The binding site on this mannose-6-phosphate isomerase-like protein, a cupin from Actinoplanes, poses a problem of mixed chemistry. Its strands present aromatic and aliphatic side chains alongside arginines, histidines and backbone groups that can hydrogen bond. A 65-residue minibinder has to cover the greasy parts without leaving the polar ones stranded. Every structure and outcome here is a prediction, with no experimental measurement behind it.

Target sequence: MRKLSFADLDTGDQGPRFTNVLPGHVTDRGGFRIYPEPGHRTHDGPGRHTHPIPEVFYIVQGQGEIEIEGEVVDKFEAGEAILIEPEEDHHLISRGEGPLAFVWMHLEPVE

Starting binder: QSKPVRILAEFAKRYGKPSYFALAAAVHQKFTEPLSLEELEEVREFVRAYLKELGEEEEEEDEDV

The two are predicted to dock like this:
Amino acid sequence: MRKLSFADLDTGDQGPRFTNVLPGHVTDRGGFRIYPEPGHRTHDGPGRHTHPIPEVFYIVQGQGEIEIEGEVVDKFEAGEAILIEPEEDHHLISRGEGPLAFVWMHLEPVE
Amino acid sequence: QSKPVRILAEFAKRYGKPSYFALAAAVHQKFTEPLSLEELEEVREFVRAYLKELGEEEEEEDEDV
């Protein structure tokens, strides 16, 4: 897992590019999530949540904690991105009083 | 249309159907104040429709976040 700022992604007149931090990848699919309840944990339960491709979260609103392999390893807030490596067990936990909202995208290598 | 959706639509038009990466970044950068739940839901619907146009929409049962 790597936490990234907007400054790490900013390319000036072309806007932010995730290809600067994960070259040779394209978006496979993605979406926009809204979690209104404080304390919401993504994929809540006793199980792991993993996938074989990397994923990026871009935090639009709110703040929280990132859990990797069952441990809280960092915090996040709006304007930050989180890069998840292949097969990392990951859960985002909302820690604000208002909604947590983020864009998510799964990335696929280009051959 | 609400103000956030108009901003996103203008961004998408101005840059000639930007990639999902660019639209995702614009969602954060174009809004100067926290959005209400209703505004967030409108932004979600815009993003969903945009991804559908690109062929990158999440599946209905998708829990792969």

The binder meets the target with its second and third helices and an acidic tail. Each round mutates the parent sequence, the best design so far, and is compared with it. Mutations always refer to the binder.

## Round 1

With L40F, V47Q and E63D, predicted affinity falls sharply. In the third helix, L40 originally rests against target I34, Q61, P99 and A101, and V47 against target F32, while tail residue E63 hydrogen bonds through its backbone to target H43. The mutant has no reliable pose, so crowding at 40 and misplaced polarity at 47 are only guesses.

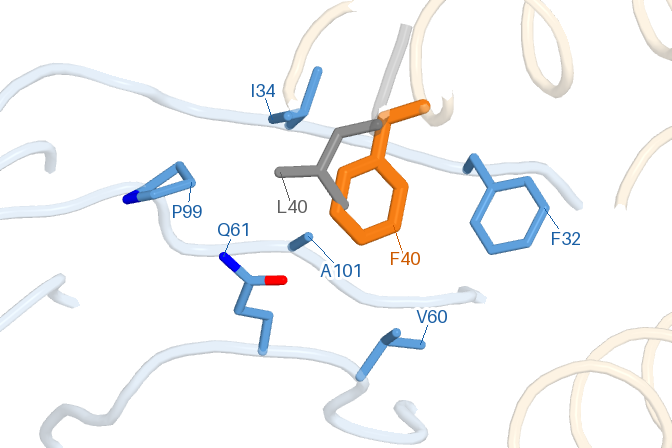
L40F near target I34, Q61, P99 and A101, with the old side chain gray, the new one orange and target residues blue. In every panel, a dashed line is a polar contact in that particular model; only those that persist from model to model count as bonds in the text.

## Round 2

Q29I, L40F and E63Y also bring a steep fall in predicted affinity. The second helix's Q29 previously touched target F6, but the new complex is too uncertain to read. L40F recurs, making its bulky ring a suspect, though it is never tested alone.

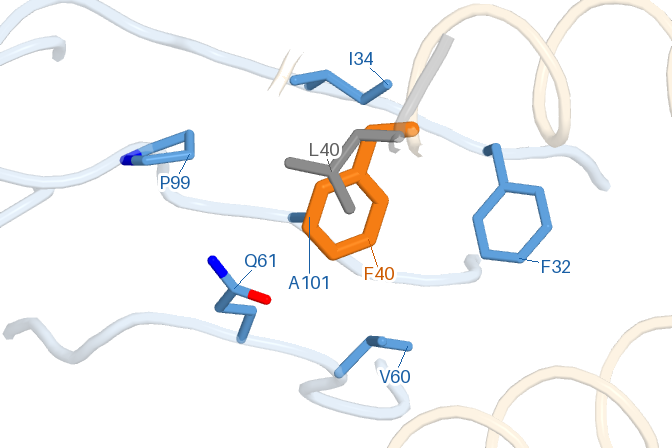
L40F among target F32, I34, Q61 and A101.

## Round 3

E58V leaves predicted affinity about level. The tail glutamate has no stable partner, and valine merely grazes target R29 and G30, apparently too little to matter. The parent stays.

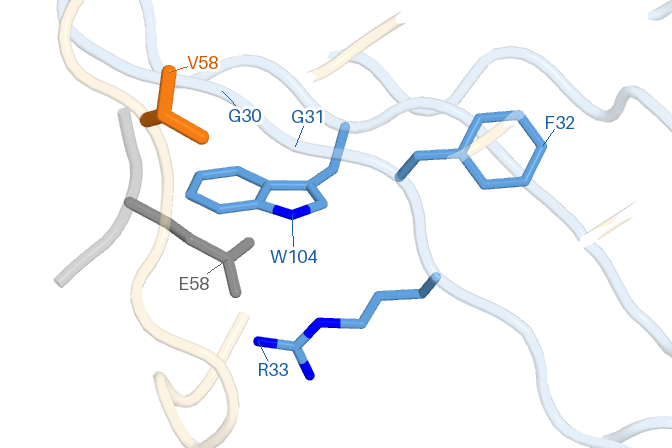
E58V beside target G30, R33 and W104.

## Round 4

Predicted affinity falls far with L40H, R44Y and E56V. In the parent, R44 lies along target F32 and I34, and tail residue E56 touches target T27 and pairs backbones with G30. No dependable pose emerges. A ring at 40 may again fit poorly, but the other mutations could be responsible.

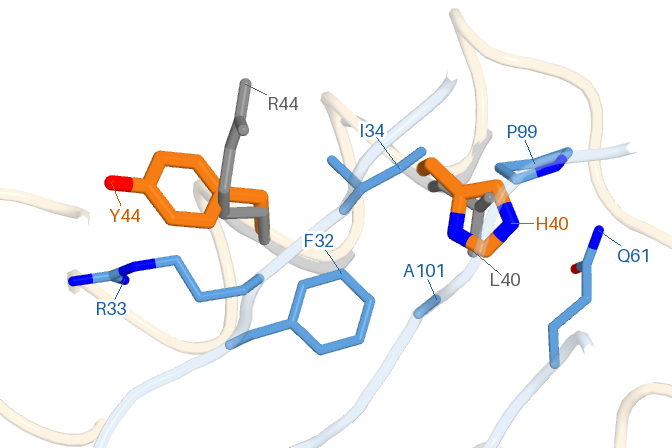
L40H and R44Y near target F32, I34 and A101.

## Round 5

F21M and L37V make little difference to predicted affinity. In the second helix, methionine keeps the phenylalanine's contact with target M105 and trades F18 for Y58. In the third, V37 reaches target P36 and P99, where leucine only brushed I34. Gains and losses may cancel, and neither mutation is kept.

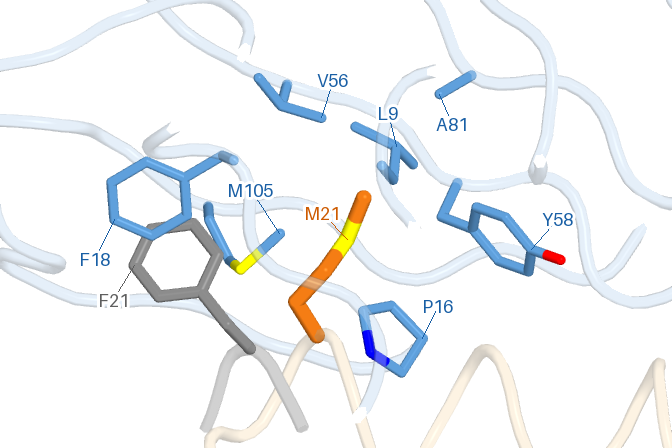
F21M with target F18, Y58 and M105.

## Round 6

After R44Q and V65Q, predicted affinity holds roughly steady. Q44 retains contact with target F32 and I34 and adds a hydrogen bond to the F32 backbone. The terminal Q65 touches target R33 and H43 but gives up valine's aromatic neighbors, F57, F102 and W104. One change may offset the other, and the parent stands.

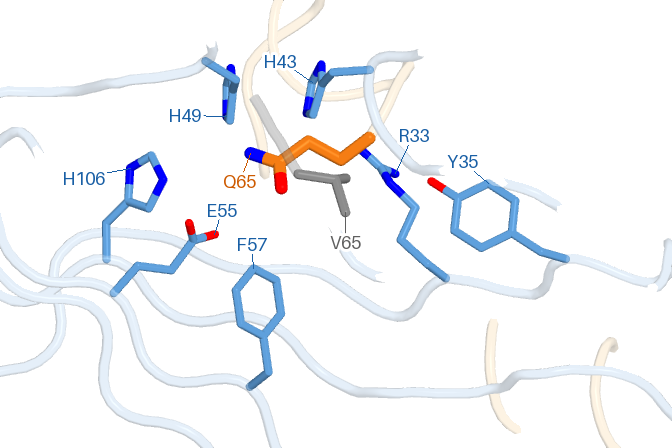
V65Q near target R33, H43 and F57, with the old binder overlaid on the new pose.

## Round 7

L40M, E56D and E63D lower predicted affinity. Methionine keeps all of leucine's partners, so the tail is the likelier cause. The shorter D56 touches target D28 but loses T27 and the backbone bond to G30, and D63 no longer hydrogen bonds to target H43.

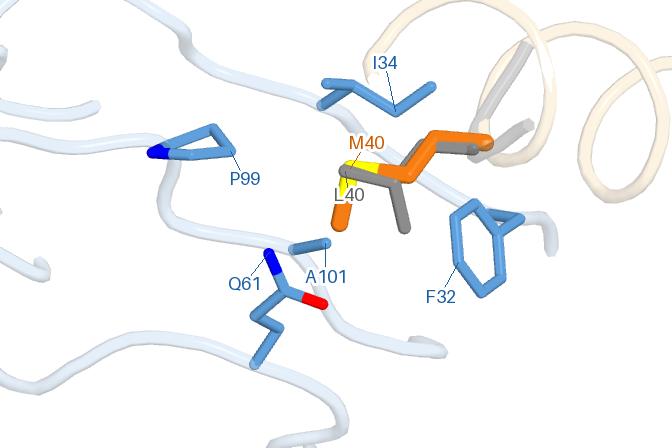
L40M against target I34, Q61, P99 and A101.

## Round 8

Predicted affinity rises with H28V. This second-helix histidine sat against target Y58, A78 and G79, whereas valine nestles against Y58 and F6. A compact, nonpolar side chain probably suits these aromatic rings better than a polar imidazole does. H28V joins the parent sequence.

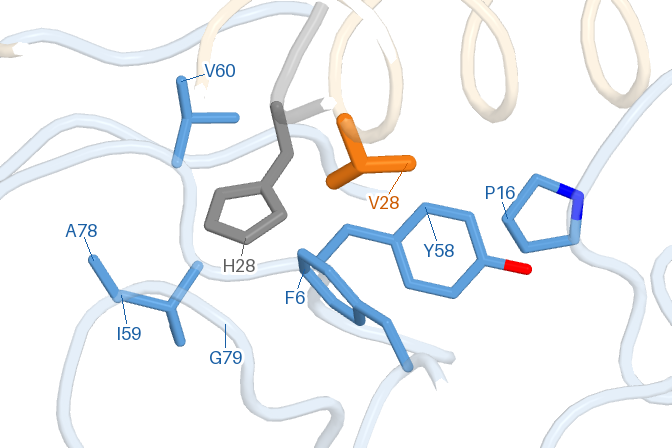
H28V beside target F6, Y58, A78 and G79.

## Round 9

Y20F, A25S and E56Q together raise predicted affinity. In the second helix, F20 keeps tyrosine's contacts with target T27, G30, V103 and M105, losing the hydrogen bond to the G31 backbone. S25 stays against target G15 and P16 and adds a hydrogen bond to the P16 backbone.

E56 has only a glancing contact in this parent, whereas Q56 hydrogen bonds to the backbones of target T27 and G30. Removing a negative charge beside target D28 may also help. The credit cannot be divided, and all three mutations carry forward.

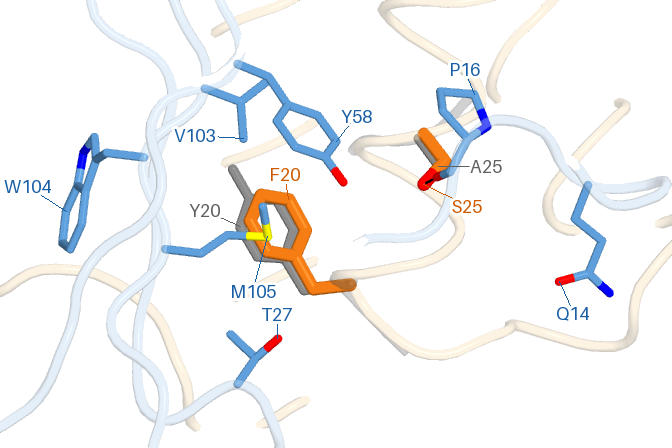
Y20F and A25S with target P16, T27, V103 and M105.

## Round 10

L51M, Q56Y and V65I send predicted affinity down. The third helix's M51 adds target G31 to its G30 contact, and I65 loses target F57 while keeping R33, F102 and W104. Y56 lies against target D28 and R29 without glutamine's hydrogen bonds, plausibly the largest cost. The parent is retained.

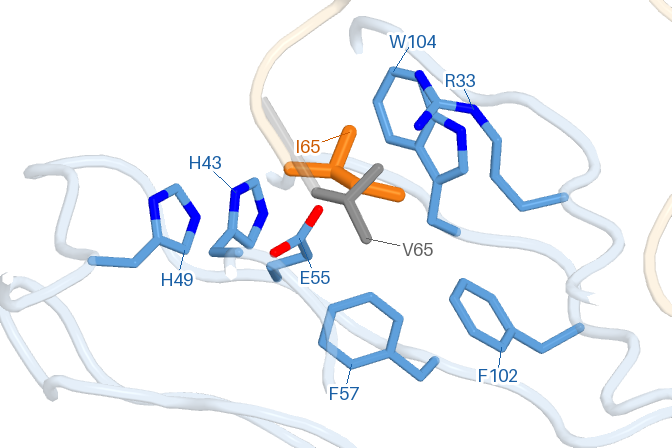
V65I among target R33, F57, F102 and W104.

## Round 11

On its own, F20N makes predicted affinity fall. Of the ring's partners, target T27, G30, V103 and M105, asparagine reaches only M105. A small amide seems unable to cover this largely nonpolar patch.

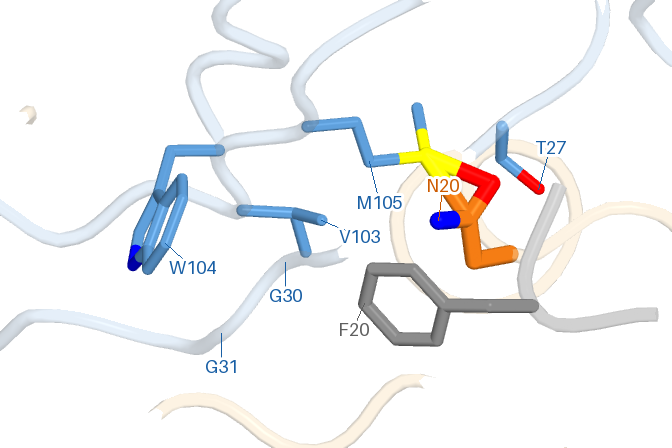
F20N with target T27, G30, V103 and M105.

## Round 12

Predicted affinity falls with F20H and S25E. Histidine holds target T27 and M105 but loses G30 and V103. Glutamate still touches target P16, without serine's backbone hydrogen bond. Either could hurt, though the result fits a preference for a nonpolar ring at 20.

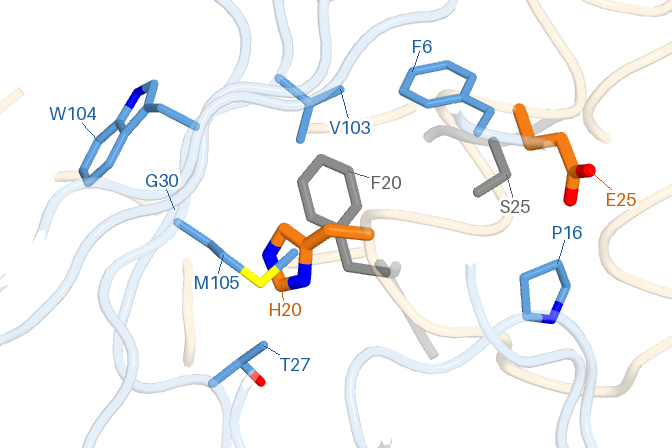
F20H and S25E near target P16, T27 and M105, with the old binder overlaid on the new pose.

## Round 13

The combination of L40I, D62V and D64E lowers predicted affinity. Isoleucine, branching closer to the backbone, keeps target F32 and I34 but loses Q61, P99 and A101. In the tail, position 62 has little contact either way, while E64 forfeits aspartate's salt bridge to target R29 and its contacts with W104 and H106. Even conservative swaps can apparently spoil a fit.

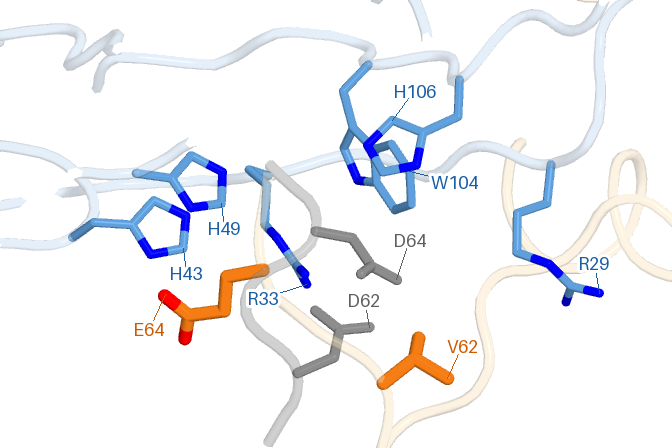
D64E and D62V near target R29, R33, W104 and H106.

## Round 14

V47L is enough to reduce predicted affinity. Valine touches target G31 and F32, but leucine touches only F32. Several second-helix contacts also disappear, including binder V28 with target Y58, suggesting that the longer side chain nudges the binder out of position.

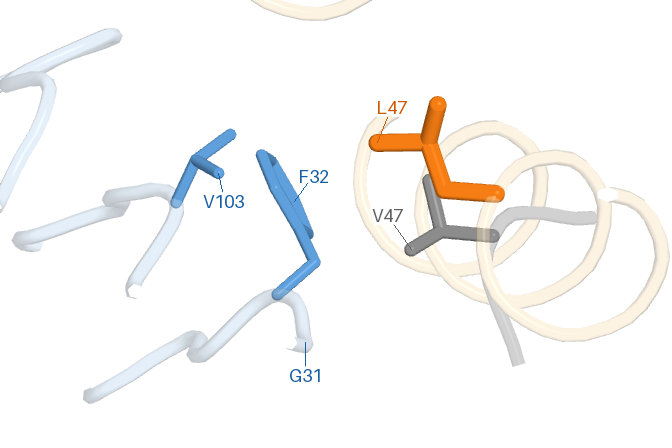
V47L beside target G31 and F32.

## Round 15

With A24L, predicted affinity falls. This second-helix alanine fits against target Y58, V103 and M105. Leucine loses M105, and binder F20 loses target T27 and G30, as though the added bulk props the helix away from the surface.

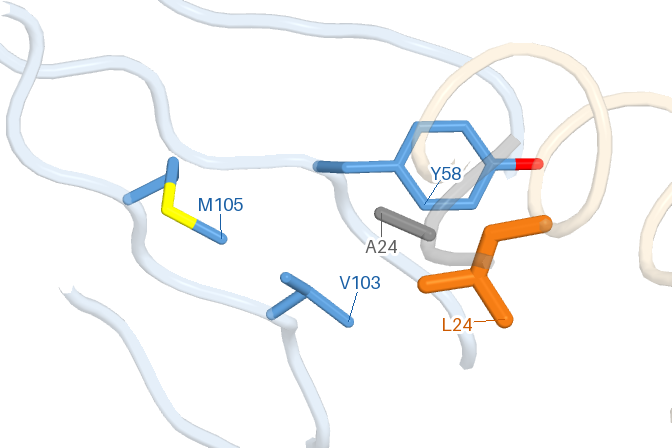
A24L against target Y58, V103 and M105.

## Round 16

F21Y, E58L and E59Y produce a drop in predicted affinity. Y21 extends its reach and hydrogen bonds to the backbones of target R17 and F18, while L58 finds target G31 and F32, and Y59 finds R29, G30 and W104. However, the salt bridges from binder E58 to target R33 and binder E59 to target R29 are gone, as is E58's hydrogen bond to target W104. These losses may outweigh the added contact.

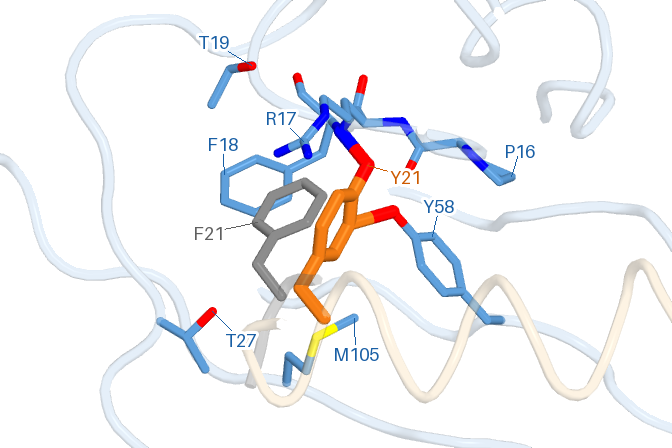
F21Y near target P16, R17, F18 and M105.

## Round 17

Predicted affinity rises with L35M and E59S. In the loop between the helices, methionine keeps leucine's backbone hydrogen bond to target Q61. Serine gives up the salt bridge to target R29, while binder E63 and D64 gain backbone bonds to target R33. The tail may settle better, but the contacts do not clearly explain the gain. Both mutations are kept.

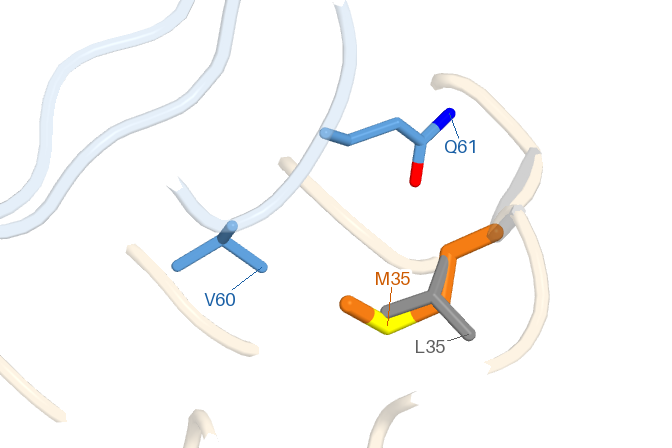
L35M beside target V60 and Q61.

## What this target wants

The best design is the round 17 sequence, carrying Y20F, A25S, H28V, L35M, E56Q and E59S. Its modelled interface is confident, and its predicted affinity is far above the starting binder's.

Final binder: QSKPVRILAEFAKRYGKPSFFALASAVVQKFTEPMSLEELEEVREFVRAYLKELGQEESEEDEDV

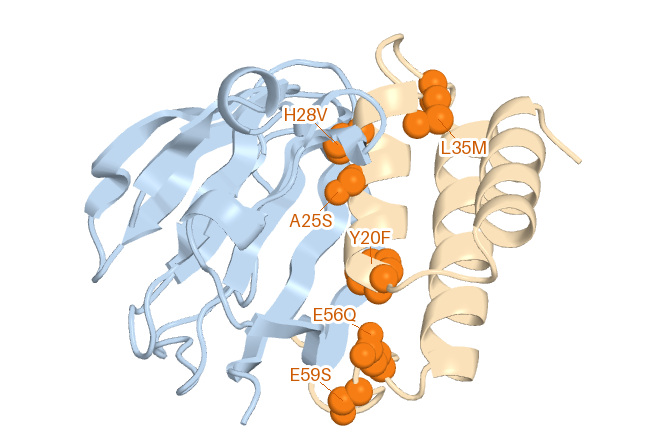
The final complex, with the target pale blue, the binder pale orange and side chains that differ from the start as orange spheres.

The predictions favor a closely fitted, mostly nonpolar helical face. On the binder, that means phenylalanine at 20 over target V103 and M105, a small alanine at 24, and valine at 28 against target F6 and Y58. In the third helix, they favor valine at 47 over target G31 and F32, and leucine at 40 between target I34 and A101.

Around that core, the favored design has serine at 25 and glutamine at 56 to hydrogen bond with target backbone, and acids at 58 and 64 for target R33 and R29. Valine at 65 sits among the target's aromatic rings, although glutamine was tolerated in one combination. The support for these choices comes from grouped mutations and is less direct, and the charge at 59 appears dispensable.

The predictions argue against extra bulk at 24 or 47 and against small polar replacements for the ring at 20. More tentatively, they discourage rings at 40 and tail changes that sacrifice the hydrogen bonds at 56 or the salt bridges at 58 and 64.